Side-chain changes in a minibinder against a YdcF family protein

The target is a YdcF family protein from Archangium: MRTDLSPDEIRKIADYVMPITPLEPAELVFVFGTPHHCEPLADAAAELWRSGMARRIIATGGLTGRLIEPEAEVMRRLLAARGVPNENILTEEKSTNTGENVEFALPIINRAFGLENVGSVIAVTKLFAARRCLMTLERYWPSVKKMVRPVNYFRTTRERWNEDPELRVRVLREHEKIPRYLELGFLRELR

The starting minibinder is: MTELENKLVEVFQAVYKKYQEKGLKPKEIYLKIMEAYEKIAEENPEYKNVDVDKVNEDVEFEFD

Predicted complex (target, then binder):
């Protein structure tokens, strides 16, 4: 991958990898699992709940990496500490990758609410993972309206993604992964 | 990333690939990686100061 991208290329990559979806109230906030940077994700999900953008949250993710408890349980505790009542938080605790976050969450959502009763979701994701997470939702749950609330814990903005070496690495890797994962059937392109 | 961090990334990626192909789950792979790290740091004390969580985050992202 080249290190000197034109302004046009920088903008086009951001628009694809980190799409902007206007947010409107939804039935559910869907928090993608991670063993890292959980507090910023919890901040975003709790703010969505507090501002009335959704009444219910599902936290996903099982035991991975350095964690000694499931990612979803860590997230539930962080959300509760931020004022979200436990009765408004569902957890999916068995997944070990992004695809399984969605696949294993669906039976839990269905049992709690009925999938047909969830017309829209707001996905809480790391900034650089926004498209891949939306496309994972499209793969397993094509019928739901999908929005994303990206979480940026980097030193630069979405528009200036190439100016922070760490964000740049993440964005470029996502840009490469998406077509490969589409070909493998792990994702479905957004409608 | 520092030079030492990049060297650990290469080693940890190799360990990840090896055990993923053998069917181990991500938590089990993490444990194998930490076994490898402990041996490296024991034989090469300069690695004891590396931010291993940062290296693992990078490797885990690669394979997610």
């Amino acid at each position: 991958m080249r290190t000197d991208l034109s302004p046009d290329e920088i903008r086009k990559i951001a628009d694809y990898v980190m799409p902007i979806t206007p947010l409107e109230p939804a039935e559910l906030v869907f928090v993608f699992g991670t063993p890292h940077h959980c507090e910023p994700l919890a901040d975003a999900a709790a703010e969505l709940w507090r501002s009335g953008m959704a009444r219910r949250i599902i936290a996903t993710g099982g035991l991975t990496g350095r964690l000694i408890e499931p990612e979803a349980e860590v997230m539930r505790r962080l959300l509760a500490a931020r004022g979200v009542p436990n009765e408004n938080i569902l957890t999916e605790e068995k997944s070990t990758n992004t695809g399984e976050n969605v696949e294993f969450a669906l039976p839990i959502i269905n049992r709690a609410f009925g999938l047909e009763n969830v017309g829209s979701v707001i996905a809480v994701t790391k900034l650089f993972a926004a498209r891949r997470c939306l496309m994972t939702l499209e793969r397993y749950w094509p019928s739901v309206k999908k929005m994303v609330r990206p979480v940026n814990y980097f030193r630069t903005t979405r528009e200036r993604w190439n100016e922070d070496p760490e964000l740049r690495v993440r964005v470029l890797r996502e840009h490469e992964k998406i077509p490969r994962y589409l070909e493998l059937g792990f994702l479905r392109e957004l409608r | 990333m520092t030079e030492l961090e990049n060297k650990l990334v290469e080693v940890f990626q190799a360990v990840y690939k090896k055990y993923q192909e053998k069917g181990l789950k991500p938590k089990e792979i993490y444990l194998k990686i930490m076994e490898a790290y402990e041996k490296i740091a024991e034989e090469n004390p300069e690695y004891k100061n590396v931010d291993v969580d940062k290296v693992n985050e990078d490797v885990e992202f690669e394979f997610d």

Every structure and effect here is computed, so each verdict reflects a prediction rather than a laboratory measurement.

Problem: With the starting design as the reference, what does E60Q in the binder's fourth helix do?

Solution: It is predicted to be deleterious. E60 hydrogen-bonds to target H36, whereas glutamine only grazes target P35, H36 and G65. Binder K27 also loses its packing against target L63. The similarly sized amide appears to be a poor substitute for the carboxylate.

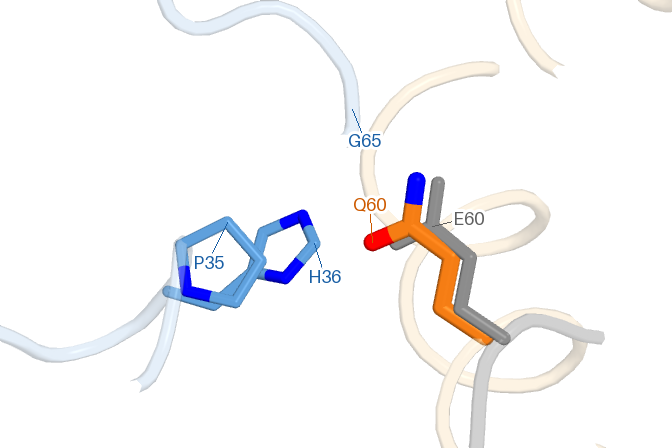
E60Q is shown with the old side chain in gray, the new one in orange, and target P35, H36 and G65 in blue. Each close-up shows one of several predicted models, with close polar atoms joined by dashes; the text counts only contacts that most of the models share.

Problem: How does F61D, one position along, fare?

Solution: The change is predicted to be strongly beneficial, and this candidate becomes the reference. Phenylalanine lies against target F128, R170, R173 and E174. Aspartate still touches F128 and R170 and keeps the backbone hydrogen bond to target K177, while adding salt bridges to target K126 and R170. Binder E57 also gains a salt bridge to R170. This basic patch probably suits a small acid better than an aromatic ring.

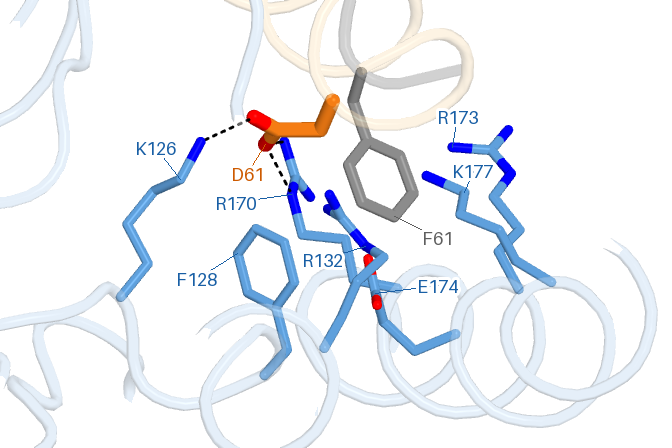
F61D is shown among target K126, F128, R170, R173 and K177.

Problem: What follows from combining E60H and D61E?

Solution: The pair is predicted to be damaging. Histidine gives up the hydrogen bond to target H36 and rests on target P35. Glutamate at binder position 61 keeps the salt bridge to target K126 but loses the one to R170. Either loss could contribute.

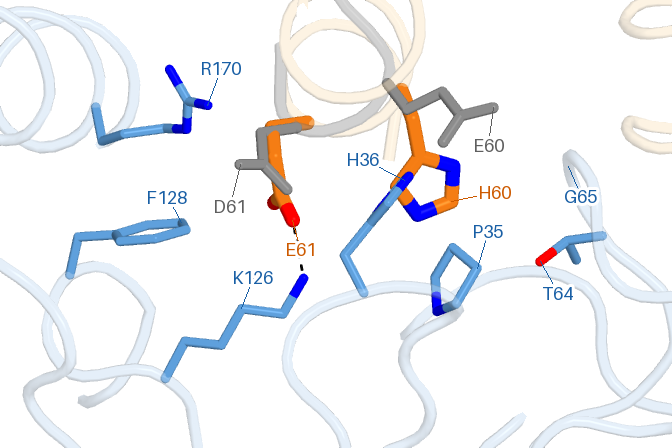
E60H and D61E appear with target P35, H36, K126 and R170.

Problem: Does D53E, earlier in the fourth helix, make a difference?

Solution: It is predicted to be neutral, and the reference keeps D53. A salt bridge with target R66 gives way to simple packing against it, suggesting that this charge pair is dispensable.

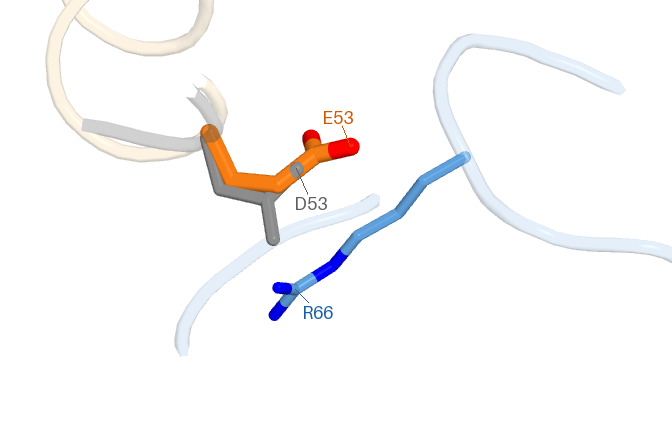
D53E is drawn beside target R66.

Problem: What about Y30Q in the second helix with D64Q at the binder's C-terminus?

Solution: The predicted effect is strongly deleterious. Q30 still touches target G65 but loses tyrosine's contact with R66. D64 forms a salt bridge with target R132, hydrogen bonds to T98, and backbone hydrogen bonds to K177 and Y181. Q64 makes just a backbone hydrogen bond to R132. Losing that network is a plausible cause, though Y30Q may share the blame.

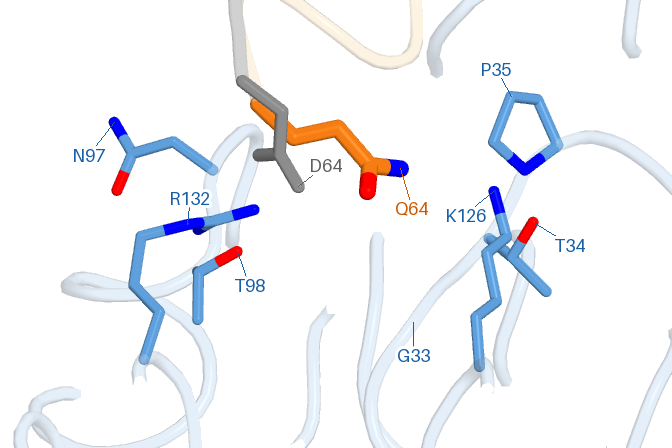
D64Q is shown near target N97, T98 and R132.

Problem: How does a candidate with N56T and D58M, both in the fourth helix, compare?

Solution: It is predicted to be advantageous, and both changes enter the reference. Binder position 56 has no stable contact with the target before or after. Methionine trades aspartate's salt bridges with target R170 and R173 for packing against E166 and V169, keeping the backbone hydrogen bond to R173. Its longer reach may help, but the pairing leaves the credit unassigned.

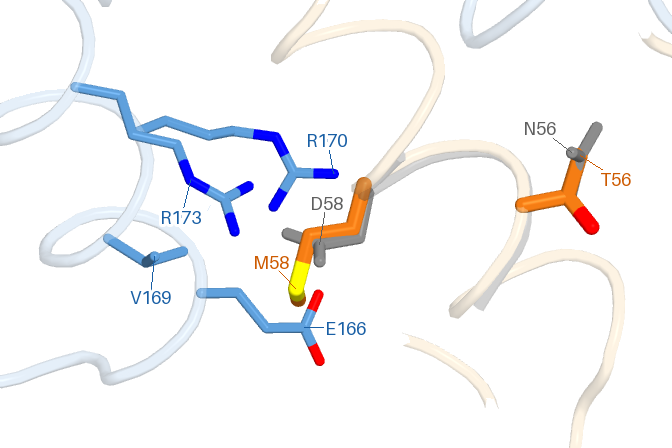
N56T and D58M appear with target E166, V169, R170 and R173.

Problem: What happens with D53I and E62F in the same helix?

Solution: Together they are predicted to be severely damaging. I53 touches target H36 in place of the salt bridge to R66. F62 has no lasting contact, whereas E62 pairs with target R173 and makes a backbone hydrogen bond to K177. The binder shifts, and its P26 and K27 lose packing, so the harm may extend beyond the two changed sites.

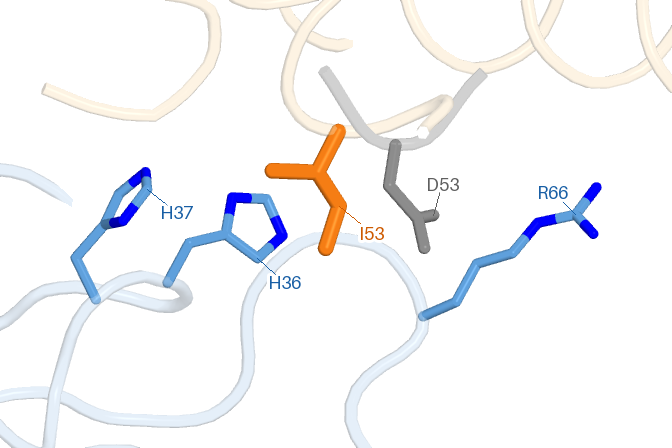
D53I is drawn with target H36, H37 and R66.

Problem: What is the effect of M58E alone?

Solution: Glutamate is predicted to be tolerated, with no clear gain, so M58 stays. E58 lies against target V169 and R173 and forms a salt bridge with the latter. Both long side chains reach V169, hinting that reach matters more here than charge.

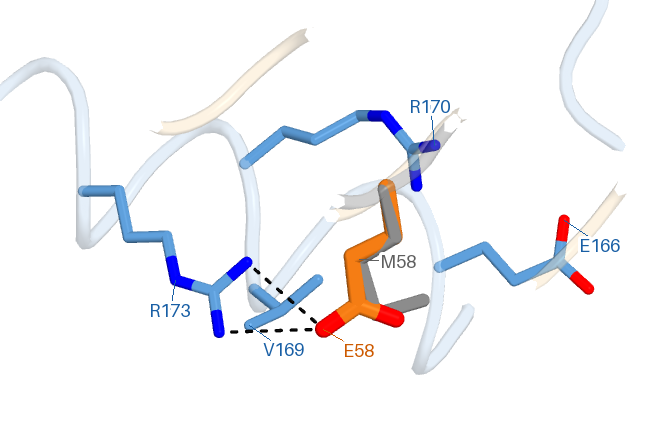
M58E is shown beside target E166, V169, R170 and R173.

Problem: How do Q13N in the first helix and K54R in the fourth perform?

Solution: This candidate is predicted to be deleterious. N13 loses a faint contact with target R173, while R54 preserves lysine's packing and salt bridge with target E166. Binder M58 loses its backbone hydrogen bond to R173, but contacts at the changed positions explain little.

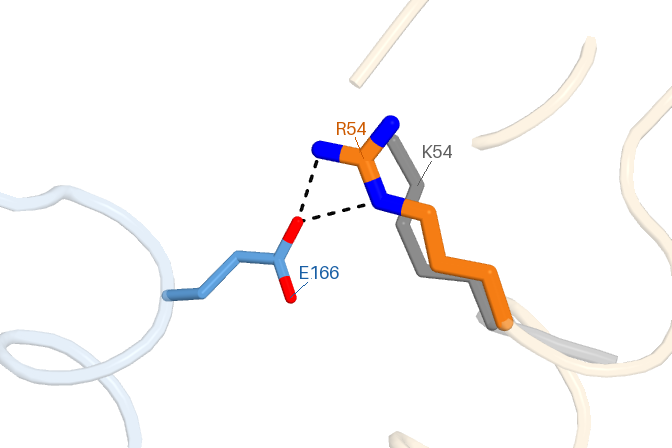
K54R appears next to target E166.

Problem: What comes of pairing K27V, in the second helix, with M58V?

Solution: A strongly damaging effect is predicted. K27 lies along target L63 and T64 and hydrogen-bonds to the backbone of G65 and L67, a loop that valine merely brushes. V58 likewise only skims target V169 and R170. Both valines are probably too short for these surfaces.

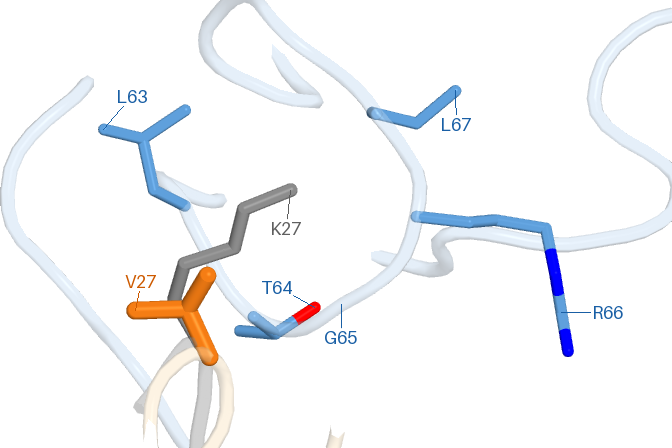
K27V is shown with the target residues from L63 to L67.

Problem: What does E62V do on its own?

Solution: It is predicted to be deleterious. Valine retains the packing against target R173 and the backbone hydrogen bond to K177, but cannot form the salt bridge to R173. Binder M58 also loses its backbone hydrogen bond to that arginine. The negative charge therefore seems useful.

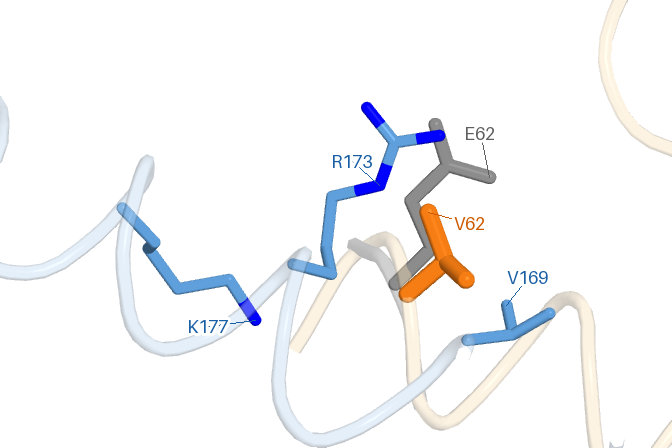
E62V is drawn with target V169, R173 and K177.

Problem: And E62R together with D64N?

Solution: The combination is predicted to be highly deleterious. R62 puts a positive charge beside target R173. N64 keeps the hydrogen bonds to target T98, K177 and Y181 but lacks the salt bridge to R132. With the other contacts intact, charge is the likely explanation, at one site or both.

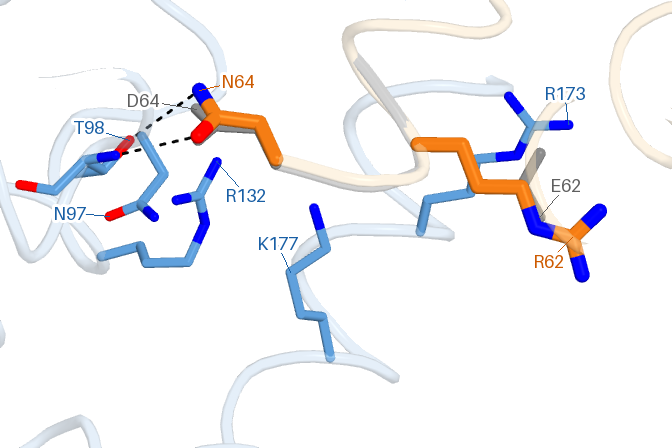
E62R and D64N appear among target T98, R132, R173 and K177.

Problem: How does the binder respond to K27L and E57I?

Solution: These changes are predicted to be very damaging. Leucine touches target G65 but cannot supply lysine's side-chain hydrogen bonds to the loop. Isoleucine stays against target H36 while losing the hydrogen bond to H37 and the salt bridge to R170. Binder D61 replaces E60 as the hydrogen-bond partner of H36. Nonpolar packing apparently fails to make up for the lost polar contacts.

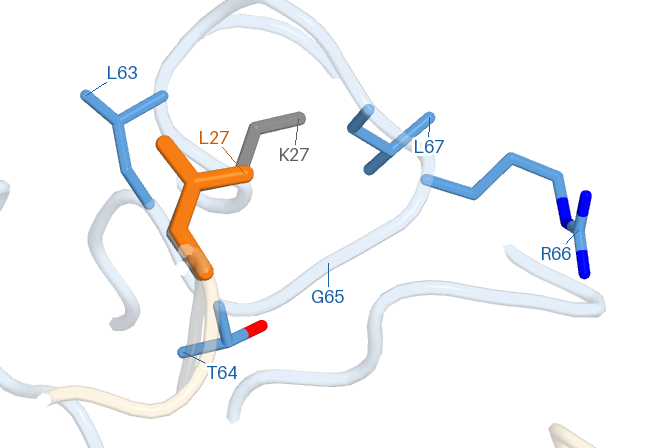
K27L is shown alongside target L63, T64, G65 and L67.

Problem: What is the outcome of E60P?

Solution: Proline is predicted to be strongly deleterious. E60 hydrogen-bonds to target H36, but this candidate cannot be placed reliably on the target, so its contacts are unknown. Proline lacks a backbone NH and may disrupt the fourth helix.

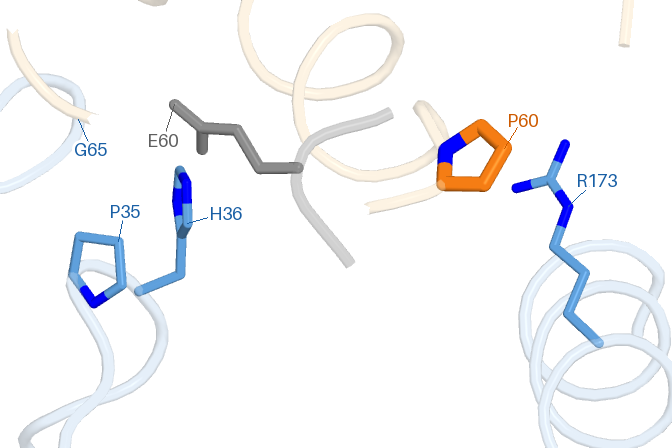
E60P is laid onto the reference's pose near target P35, H36, G65 and R173.

Problem: How does D61S compare with the reference?

Solution: The prediction is a severely damaging change. Serine keeps only the backbone hydrogen bond to target K177, losing the salt bridges to K126 and R170 and the packing against F128. Binder E57 picks up target K126 and Y153, but binder D64 loses its salt bridge to target R132. Aspartate at position 61 may help organize its neighbors' contacts.

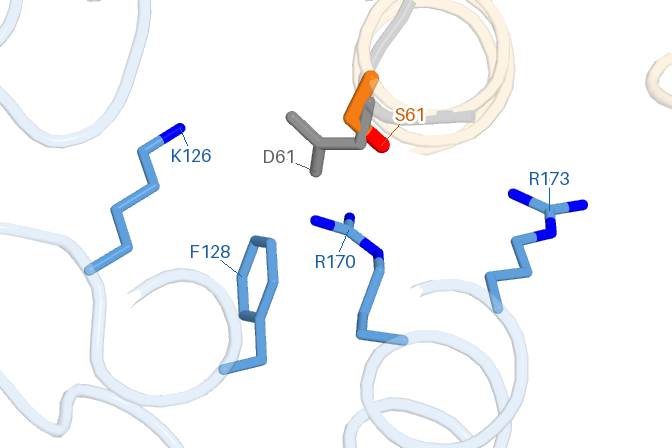
D61S is drawn with target K126, F128, R170 and R173.

Problem: What if D61Q is combined with F63K?

Solution: The pair is predicted to be strongly deleterious. Glutamine touches target F128 and hydrogen-bonds to E174, but forms neither of aspartate's salt bridges. Binder position 63 only grazes target Y181 either way. The missing charge at position 61 is the likelier cause, although F63K is not tested alone.

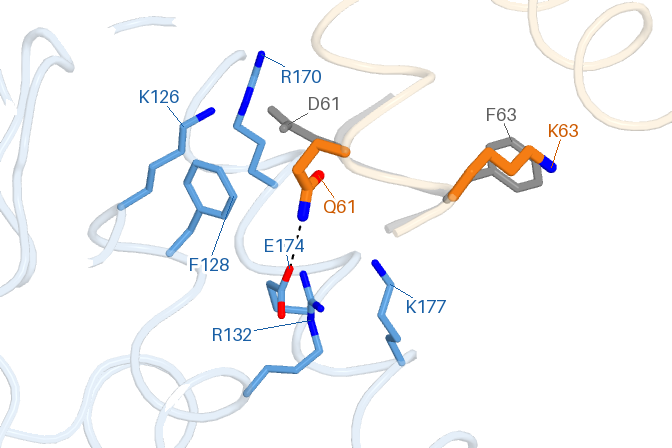
D61Q and F63K appear with target K126, F128, R170 and E174.

Problem: Where do K27N and K54E leave the design?

Solution: They are predicted to be damaging. Asparagine keeps the packing against target L63 and T64 without the hydrogen bonds to the loop's backbone. E54 gains a salt bridge to target R170 but sits near the like charge of target E166, formerly lysine's partner. The lost bonds and the repulsion may both count.

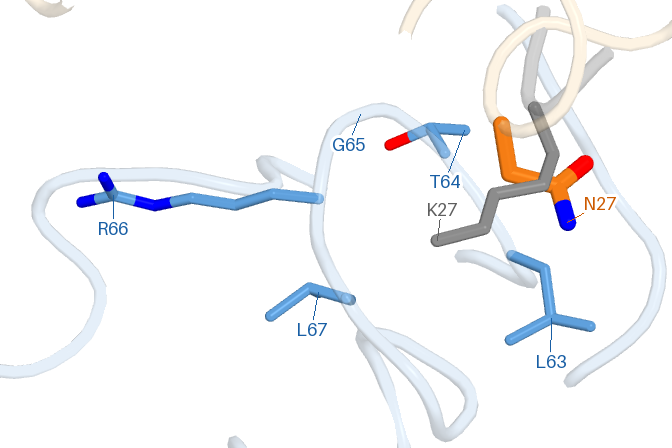
K27N is shown near target L63, T64, G65 and L67.

Problem: What results from E57M with D61E?

Solution: A deleterious effect is predicted. Methionine touches target H36 but loses glutamate's bonds to H37 and R170. E61 retains the salt bridges to target K126 and R170 yet no longer rests against F128, and binder E60 loses its hydrogen bond to H36. Preserving the charge at position 61 seems insufficient to protect this network.

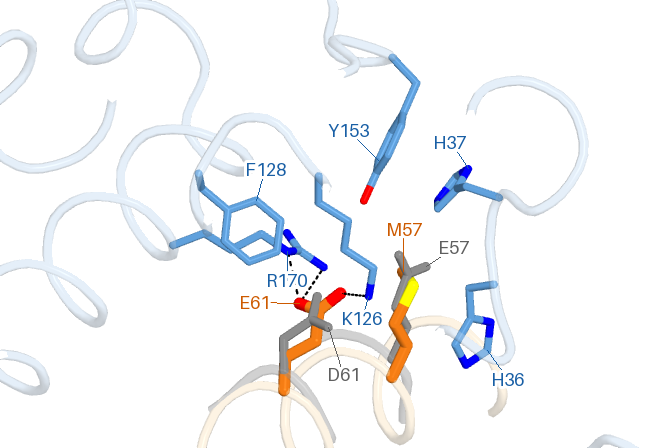
E57M and D61E are drawn with target H36, H37, K126, F128 and R170.

The best design overall carries F61D, N56T and D58M. Its interface is confidently modelled and is predicted to be far better than that of the start: MTELENKLVEVFQAVYKKYQEKGLKPKEIYLKIMEAYEKIAEENPEYKNVDVDKVTEMVEDEFD

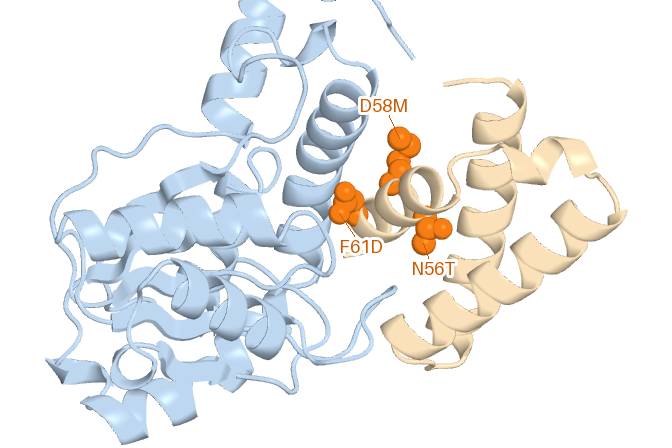
The whole final complex shows the target in pale blue and the binder in pale orange, with side chains that differ from the start as orange spheres.

Against this target, the predictions favor an acidic C-terminal stretch on the binder. The clearest preference is aspartate at position 61, pairing with target K126 and R170. Single changes also support glutamate at 60 for target H36 and at 62 for target R173. Paired changes suggest keeping binder E57 for target H37 and R170, and binder D64 for target T98 and R132.

Elsewhere, and less certainly, they favor lysine at binder position 27 to reach the backbone of target G65 and L67, lysine at 54 opposite target E166, and a long side chain, methionine or glutamate, at 58 against target V169. Position 53 accepts either acid. The predictions argue against proline at 60, neutral or positive replacements for the key acids, and shorter side chains at 27 and 58.